The binder covered a patch of a bacterial nucleotidyltransferase where an acidic, largely helical stretch lay beside a β-strand with backbone available for pairing. Hydrophobic side chains lay among the charges, and a nearby loop presented a tyrosine.

Target sequence: MDFERLQAVLRALEAHGVRYAIVGAVALNVHGLARFTEDLDIFVEPEQGNIARLRAALASVFDDPEIEDITAADLLGPYPAIQYVPPEGAFHLDIVTRLGEAFAFEDLQTERVPFGDITITVVTPRMLYDMKKNTVRLKDRADAELLRLRFGFEEE

Starting binder, a 121-residue nanobody: QVQLVETGGGLVQPGGSLRLSCTASGFDDKSYNSHWVRQAPGKGLEWLSGIRPRSRLLFYADSVKGRFTISRDNAKNTLYLQMNSLQPDDTAVYFCAKGKGTFGLEYFQYWGQGTQVTVSS

This is the structural model for those sequences.
Amino acid sequence: MDFERLQAVLRALEAHGVRYAIVGAVALNVHGLARFTEDLDIFVEPEQGNIARLRAALASVFDDPEIEDITAADLLGPYPAIQYVPPEGAFHLDIVTRLGEAFAFEDLQTERVPFGDITITVVTPRMLYDMKKNTVRLKDRADAELLRLRFGFEEE
Amino acid sequence: QVQLVETGGGLVQPGGSLRLSCTASGFDDKSYNSHWVRQAPGKGLEWLSGIRPRSRLLFYADSVKGRFTISRDNAKNTLYLQMNSLQPDDTAVYFCAKGKGTFGLEYFQYWGQGTQVTVSS
Repeated sequence: MDFERLQAVLRALEAHGVRYAIVGAVALNVHGLARFTEDLDIFVEPEQGNIARLRAALASVFDDPEIEDITAADLLGPYPAIQYVPPEGAFHLDIVTRLGEAFAFEDLQTERVPFGDITITVVTPRMLYDMKKNTVRLKDRADAELLRLRFGFEEE
Repeated sequence: QVQLVETGGGLVQPGGSLRLSCTASGFDDKSYNSHWVRQAPGKGLEWLSGIRPRSRLLFYADSVKGRFTISRDNAKNTLYLQMNSLQPDDTAVYFCAKGKGTFGLEYFQYWGQGTQVTVSS
């Protein structure tokens, strides 16, 4: 993971007022479950103004005209996940607006956590557990079990 | 003559991997979005993944996110699909397709002939 680029992206998201929450492996790391990842996974509100702010944030970090092709229409369409592969970087940005039929942005439980000299928005350990506990992937169910044990959740 | 040719299909055991290739010829490929689509036996077309011309924006269906990776080699006019953790329900004919603008199967302008992928013990 290119930590300098990760930090620059998160700083830009905060500076531009993007409505987002960190999910996936980086969220696990923030909550004390170490994971190696090349990906920053963000859940975003698919509202046109928010996606415009997302584009402005990314454009402040990367000189890449293809950023302009990140649209709310694509994120609201049948293909709701976009992976952005920045120039000159060792990480990918995954942008999602839903997880299956179960979760939309307004359903997310989040918290504000310190990250260096900024504060970022991350889904709670409970929300991560709920996202992972019933997936078909064995890795996700294993993550859910570790979250349950670490945070003392009841099985549901 | 515009032509898209898929290769790399075959028989693989559950949990295995394959890499599909799609070579484009006969047009300026660099202005088109590129896509992978599959059709399982007795089913309709299922869009899997897409990539924009500069290869900076990649799109995945939920059913394959984290297992499949789309990529391009613009020097070779070749589109790739790396498929990992294959399961029997991934058995299908896999097509590459190209189009501009709106994402939707009915708007893809060029299609390959397909390559068979079979996942079985």

All structures and all changes in binding described here were computed, and none was checked by experiment. Numbering runs sequentially along each chain rather than by an antibody scheme.

In the starting model, CDR2 supplied most of the interface. Binder Arg52, Arg54 and Arg56 faced the acidic stretch from target Asp64 to Asp74. Binder Leu57 rested against target Ile70, Ile82 and Tyr84, and the backbones of binder Arg56 and Leu58 paired with target Val85 and Gln83. Binder Trp47 in the framework and Phe103 in CDR3 met target Tyr79. Each round applied swaps to the baseline, the best design up to that point.

In round 1, leucine in place of Arg52, histidine in place of Phe103 and valine in place of Gly104 were expected to leave affinity intact. Leu52 gave up the salt bridge to target Asp74 but lay against Glu66 and Asp69. His103 kept contact with target Tyr79, and binder Asp62 gained a salt bridge to target Arg98, so the changes may have cancelled out.

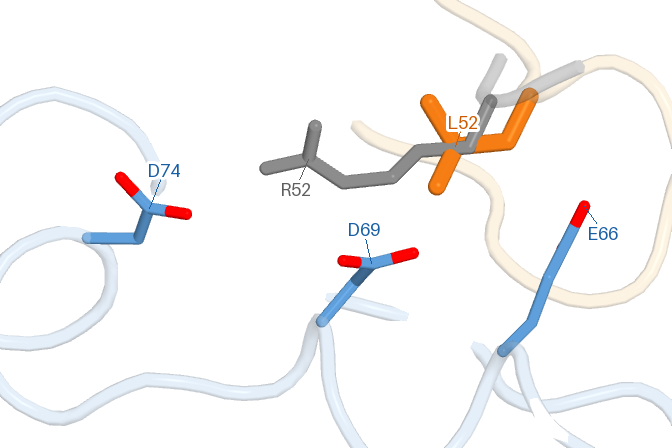
Leucine (orange) in place of Arg52 (gray), with target Glu66, Asp69 and Asp74 (blue). The close-ups each come from a single predicted structure, whose polar contacts are dashed; the text follows the consensus of the predictions, so the two can differ.

For round 2, the computed read on leucine in place of Arg52, glycine in place of Ser55 and alanine in place of Thr102 was probably no real difference. Leu52 again traded the salt bridge for contact with target Glu66. Position 55 only grazed the target and position 102 had no lasting contact, before or after.

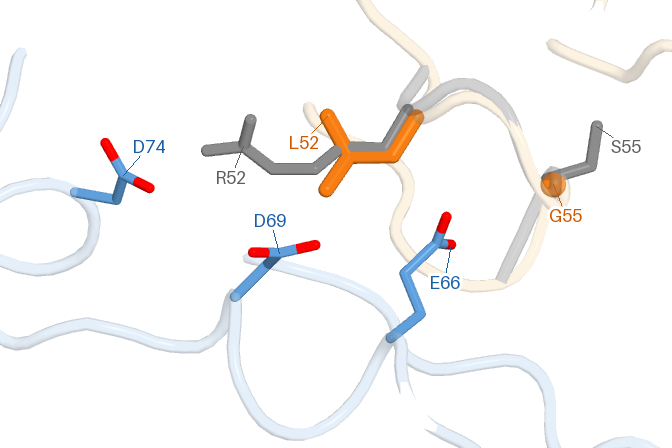
Leucine in place of Arg52 and glycine in place of Ser55, with target Glu66, Asp69 and Asp74.

In round 3, lysine in place of Arg52, isoleucine in place of Ser55 and asparagine in place of Leu58 were predicted to be binding-neutral. Lysine preserved the charge pairing with target Asp74. Asn58 replaced nonpolar contact with a hydrogen bond to target Gln83 and kept its backbone pairing, which may explain the tolerance.

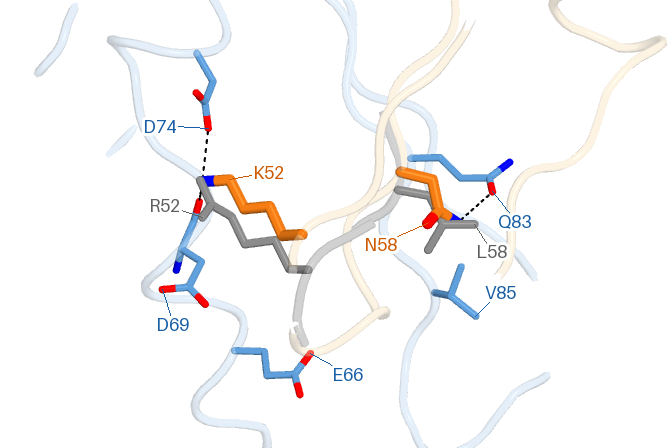
Asparagine in place of Leu58 and lysine in place of Arg52, with target Asp74, Gln83 and Val85.

The round 4 complex, bearing leucine in place of Arg52, histidine in place of Arg56 and threonine in place of Phe103, was modelled as likely no different from the baseline. His56 retained arginine's seat against target Tyr84 and Pro87 and added a hydrogen bond to Asp64. The smaller Thr103 only brushed target Tyr79.

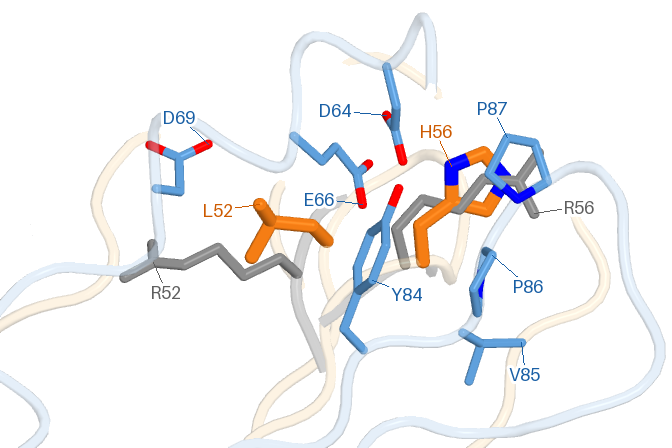
Histidine in place of Arg56 and leucine in place of Arg52, with target Asp64, Glu66 and Tyr84.

Relative to the baseline, round 5's histidine in place of Arg54, leucine in place of Ser55 and methionine in place of Leu57 greatly weakened the predicted association. No reliable binding geometry emerged. Arg54 had lain on target Pro65 and Glu66, and Leu57 on the hydrophobic patch, so disturbing either could have been responsible.

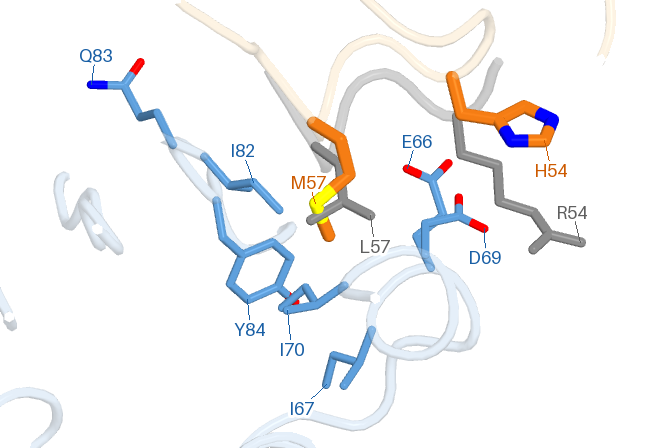
Methionine in place of Leu57 and histidine in place of Arg54, with target Glu66, Ile70 and Tyr84.

In round 6, threonine in place of Asp28, leucine in place of Arg52 and threonine in place of Phe103 were expected to leave affinity about the same. Position 28, in CDR1, made no persistent contact. Leu52 again lay on target Glu66 and Asp69, and Thr103 reached target Tyr79, suggesting that this contact did not need an aromatic partner.

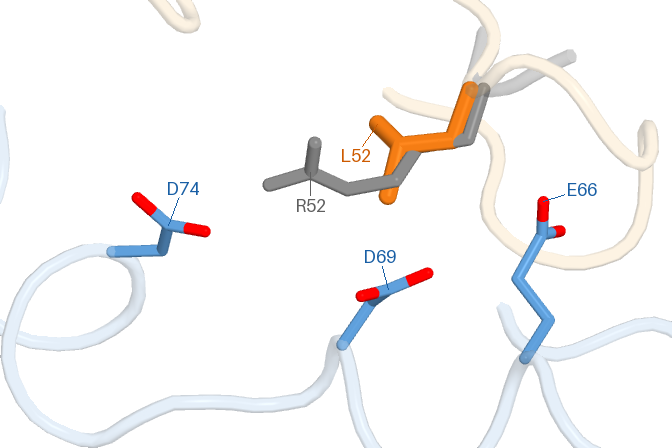
Leucine in place of Arg52, with target Glu66, Asp69 and Asp74.

For round 7, the computed read on lysine in place of Arg54, asparagine in place of Arg56 and arginine in place of Gly104 was probably a large loss in affinity. The binder could not be placed with confidence. Asparagine may have been too small to span target Asp64, Tyr84 and Pro87 as arginine had, though the other swaps could also have contributed.

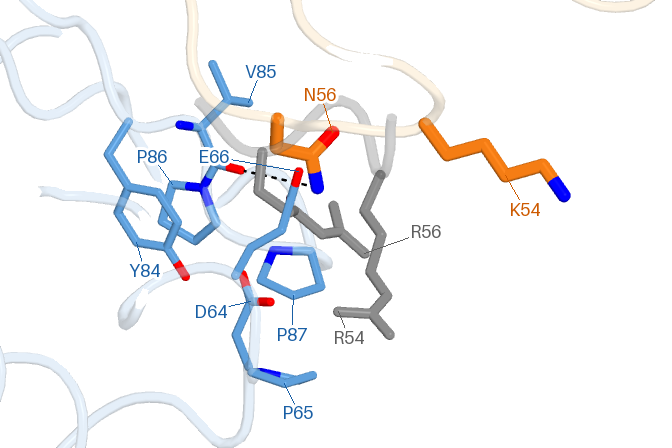
Asparagine in place of Arg56 and lysine in place of Arg54, with target Asp64, Pro65 and Tyr84.

In round 8, leucine in place of Arg52, tyrosine in place of Leu58 and glycine in place of Phe103 were a large predicted loss for binding. The docking was uncertain. Since Leu52 had been tolerated before, the likelier causes were a bulky ring beside target Gln83 and Val85, or the removal of a side chain facing target Tyr79.

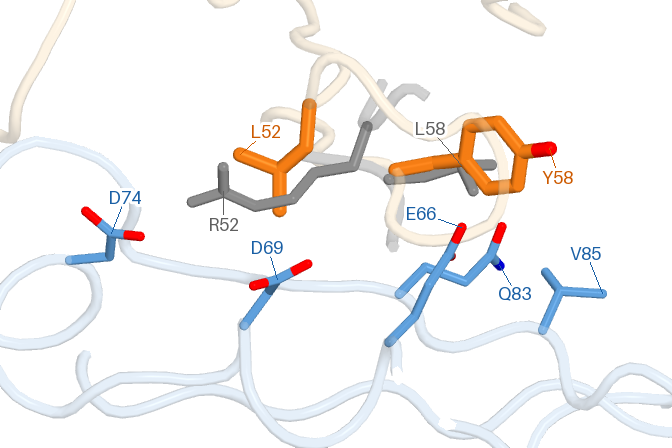
Tyrosine in place of Leu58 and leucine in place of Arg52, with target Asp69, Gln83 and Val85.

The round 9 complex, bearing tyrosine in place of Arg52, phenylalanine in place of Arg54 and methionine in place of Arg56, was modelled as likely far looser than the baseline. It had no well-defined arrangement. These swaps stripped positive charge from the loop facing the target's acidic stretch, a plausible but unproven cause.

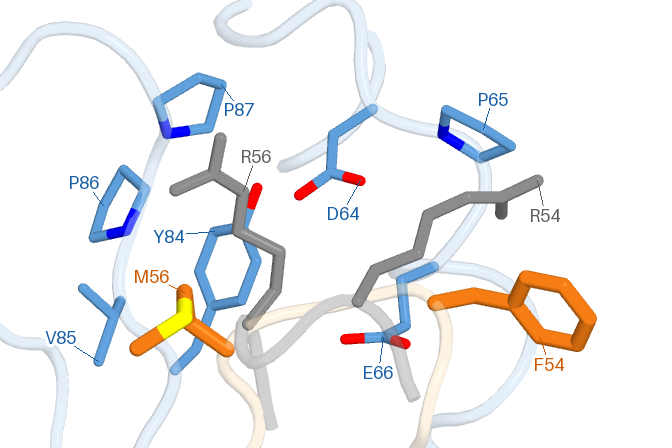
Methionine in place of Arg56 and phenylalanine in place of Arg54, laid onto the earlier design's pose, with target Asp64, Pro65 and Glu66.

Relative to the baseline, round 10's histidine in place of Ser55, tryptophan in place of Arg56 and isoleucine in place of Phe103 weakened the predicted association. Trp56 still touched target Tyr84 and Pro87, and Ile103 still met target Tyr79. However, binder residues 56 and 57 lost their backbone hydrogen bonds to target Glu66, perhaps because the large indole displaced the loop.

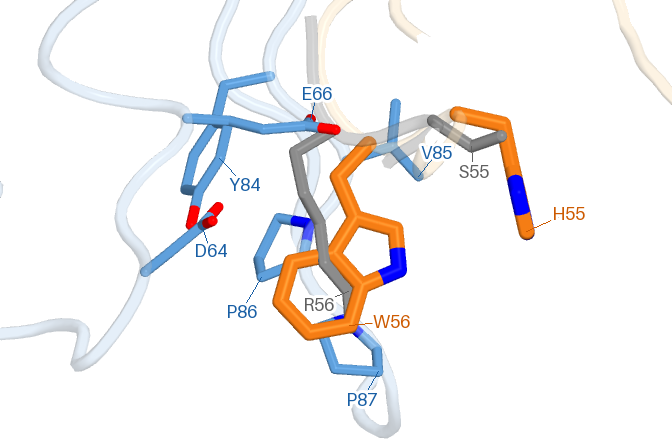
Tryptophan in place of Arg56 and histidine in place of Ser55, with target Glu66, Tyr84 and Pro87.

In round 11, tyrosine in place of Ser55, tryptophan in place of Arg56 and isoleucine in place of Leu58 were expected to lower affinity. The model was too uncertain to assign new contacts. Tryptophan was shared with the previous round, but the β-branched Ile58 could also have altered the fit against target Gln83 and Val85.

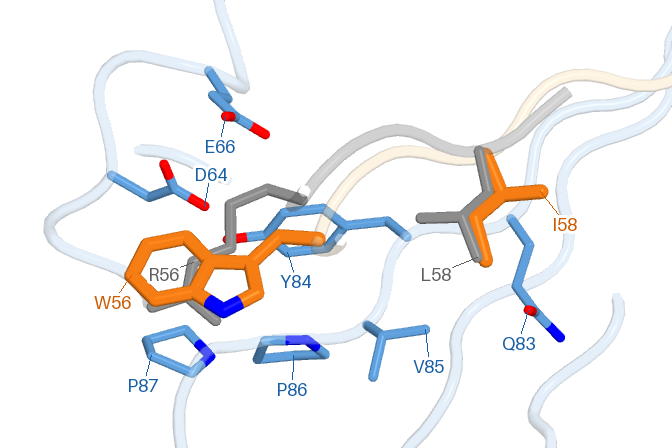
Tryptophan in place of Arg56 and isoleucine in place of Leu58, with target Gln83, Tyr84 and Val85.

For round 12, the computed read on lysine in place of Pro53, histidine in place of Arg54 and leucine in place of Arg56 was probably a steep drop in affinity. No trustworthy pose resulted. Pro53 had scarcely touched target Glu66 but may have shaped the loop, and leucine could offer no polar group to target Asp64.

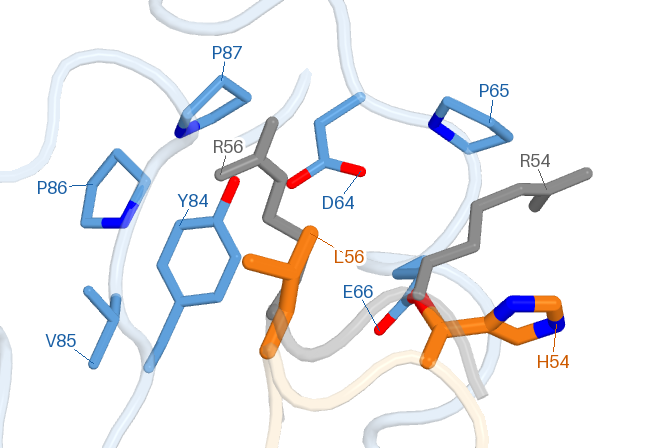
Leucine in place of Arg56 and histidine in place of Arg54, with target Asp64, Pro65 and Glu66.

In round 13, glycine in place of Ser55, histidine in place of Arg56 and threonine in place of Phe103 were a predicted gain for binding, and all entered the new baseline. His56 hydrogen-bonded to target Asp64 with its backbone bonds intact, and binder Arg52 added a salt bridge to target Asp69. Gly55 and Thr103 touched the target only lightly. Each swap had appeared in a neutral round, so the benefit may have depended on the combination.

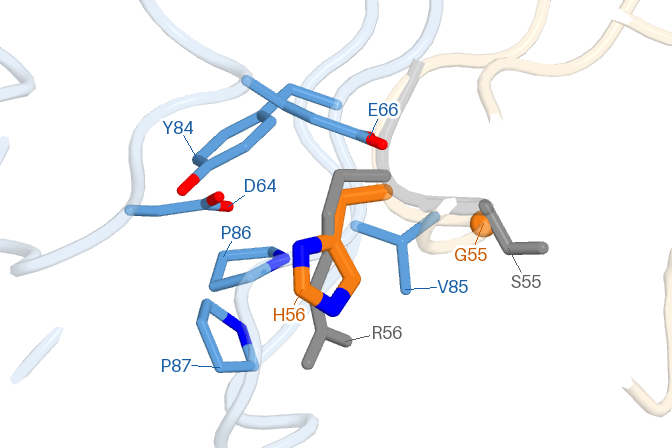
Histidine in place of Arg56 and glycine in place of Ser55, with target Asp64, Glu66 and Val85.

The round 14 complex, bearing isoleucine in place of Pro53, serine in place of Leu58 and serine in place of Thr103, was modelled as likely no different from the new baseline, which was kept. Ile53, which unlike proline has a backbone NH, formed a backbone hydrogen bond to target Glu66. Ser58 lost contact with target Val85 but stayed paired with Gln83 and added a hydrogen bond to it.

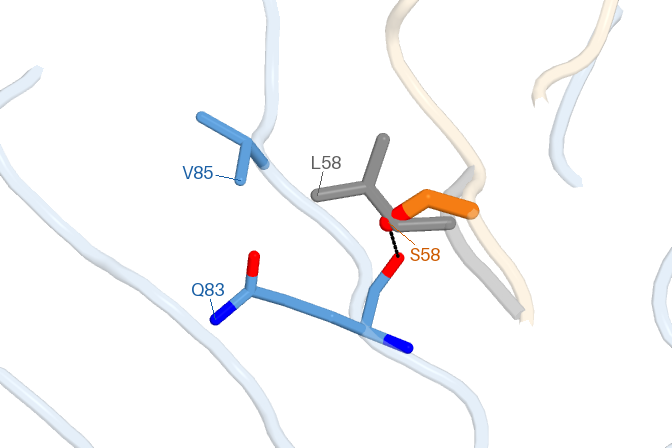
Serine in place of Leu58, with target Gln83 and Val85.

Relative to the baseline, round 15's asparagine in place of Arg52, phenylalanine in place of Leu57 and isoleucine in place of Leu58 weakened the predicted association. Asn52 lost the salt bridges to target Asp69 and Asp74, and Ile58 kept only its backbone pairing. Phe57 reached target Ile67 but lost its backbone bond to Glu66. The binder shifted, possibly to accommodate the ring.

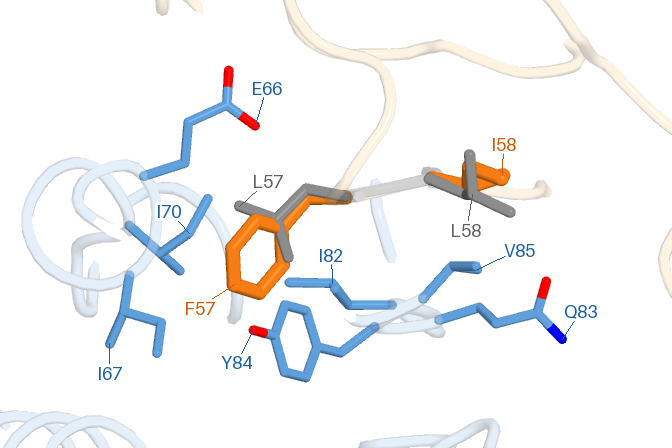
Phenylalanine in place of Leu57 and isoleucine in place of Leu58, with target Ile67, Ile70 and Gln83.

In round 16, alanine in place of Arg52, arginine in place of His56 and methionine in place of Phe108 were expected to raise affinity, and all were carried forward. The restored Arg56 now formed a salt bridge with target Asp64. Ala52 rested on target Glu66 without the bridges to Asp69 and Asp74, suggesting that these were dispensable. Position 108, in CDR3, had no stable contact, and no swap could be credited alone.

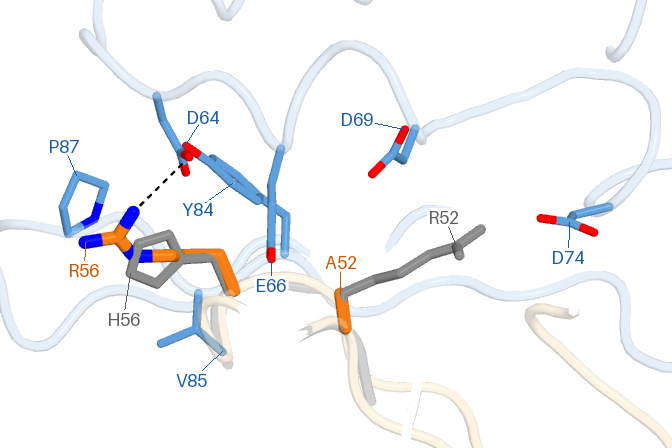
Arginine in place of His56 and alanine in place of Arg52, with target Asp64, Glu66 and Asp74.

For round 17, the computed read on alanine in place of Asn33, isoleucine in place of Gly104 and arginine in place of Leu105 was probably a large loss in affinity. Position 33, in CDR1, stayed out of regular contact. Ile104 settled on target Tyr79 and Arg105 skimmed target Pro78, but binder Ala61 and Thr103 lost their hold on that tyrosine, and binder Thr102 lost a hydrogen bond to target Asp74. The added bulk may have rearranged CDR3.

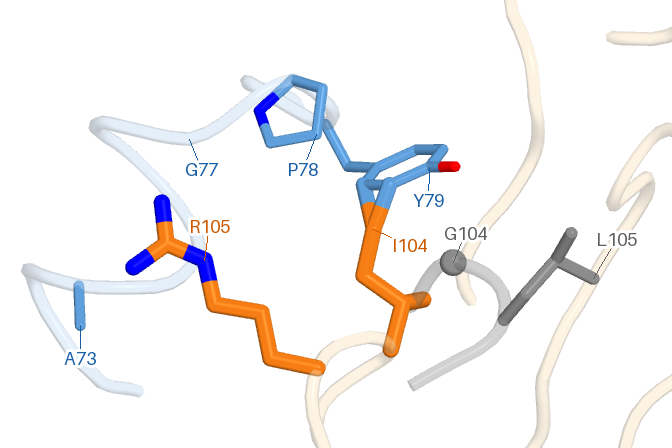
Isoleucine in place of Gly104 and arginine in place of Leu105, with target Pro78 and Tyr79.

In round 18, histidine in place of Arg56, serine in place of Leu58 and methionine in place of Gly104 were a large predicted loss for binding. The salt bridge to target Asp64 became a hydrogen bond, Ser58 kept only its backbone pairing, and Met104 found no regular partner. Binder Thr102 again let go of target Asp74. His56 and Ser58 had been tolerated together in round 14, so Met104 or the changed background may have mattered.

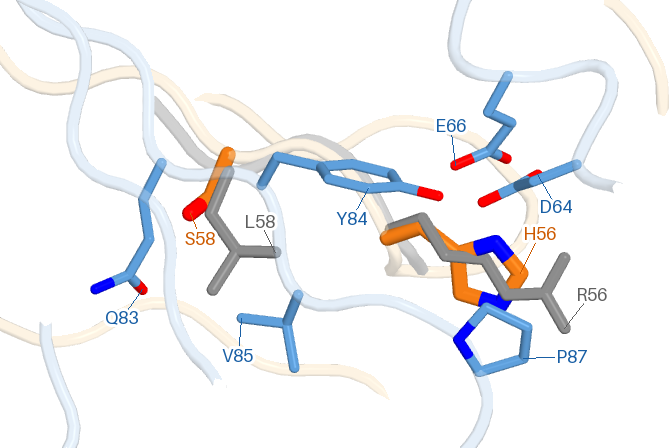
Histidine in place of Arg56 and serine in place of Leu58, with target Asp64, Gln83 and Val85.

The best design overall came from round 16: QVQLVETGGGLVQPGGSLRLSCTASGFDDKSYNSHWVRQAPGKGLEWLSGIAPRGRLLFYADSVKGRFTISRDNAKNTLYLQMNSLQPDDTAVYFCAKGKGTTGLEYMQYWGQGTQVTVSS

It carried alanine in place of Arg52, glycine in place of Ser55, threonine in place of Phe103 and methionine in place of Phe108. It was predicted to bind far better than the start, with moderate confidence in the modelled interface.

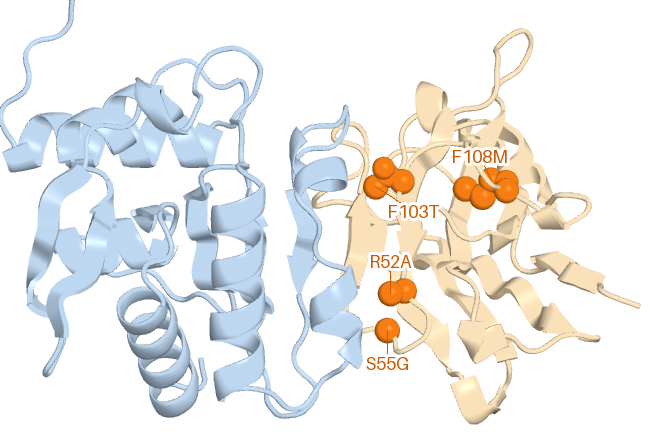
The whole final complex, target in pale blue and binder in pale orange, with side chains that differ from the start as orange spheres.

The predictions favored a CDR2 whose backbone paired with target Gln83 and Val85. At binder position 56 they favored arginine or histidine, able to lie on target Tyr84 and Pro87 while making a polar contact with Asp64. They also favored keeping Arg54 against target Pro65 and Glu66, and Leu57 against target Ile70 and Tyr84. Every round that replaced either fared worse, though always alongside other swaps.

Binder position 52 did not need a charge. Position 58 sometimes accepted small polar residues, although the best design kept leucine. Beyond CDR2, that design held target Tyr79 with binder Trp47, Ala61 and Thr103, and target Asp74 with binder Thr102. The predictions argued against large aromatics at positions 56 to 58 and against removing CDR2's positive charge wholesale. They also favored caution at Gly104, where valine was tolerated but larger residues appeared only in heavy losses.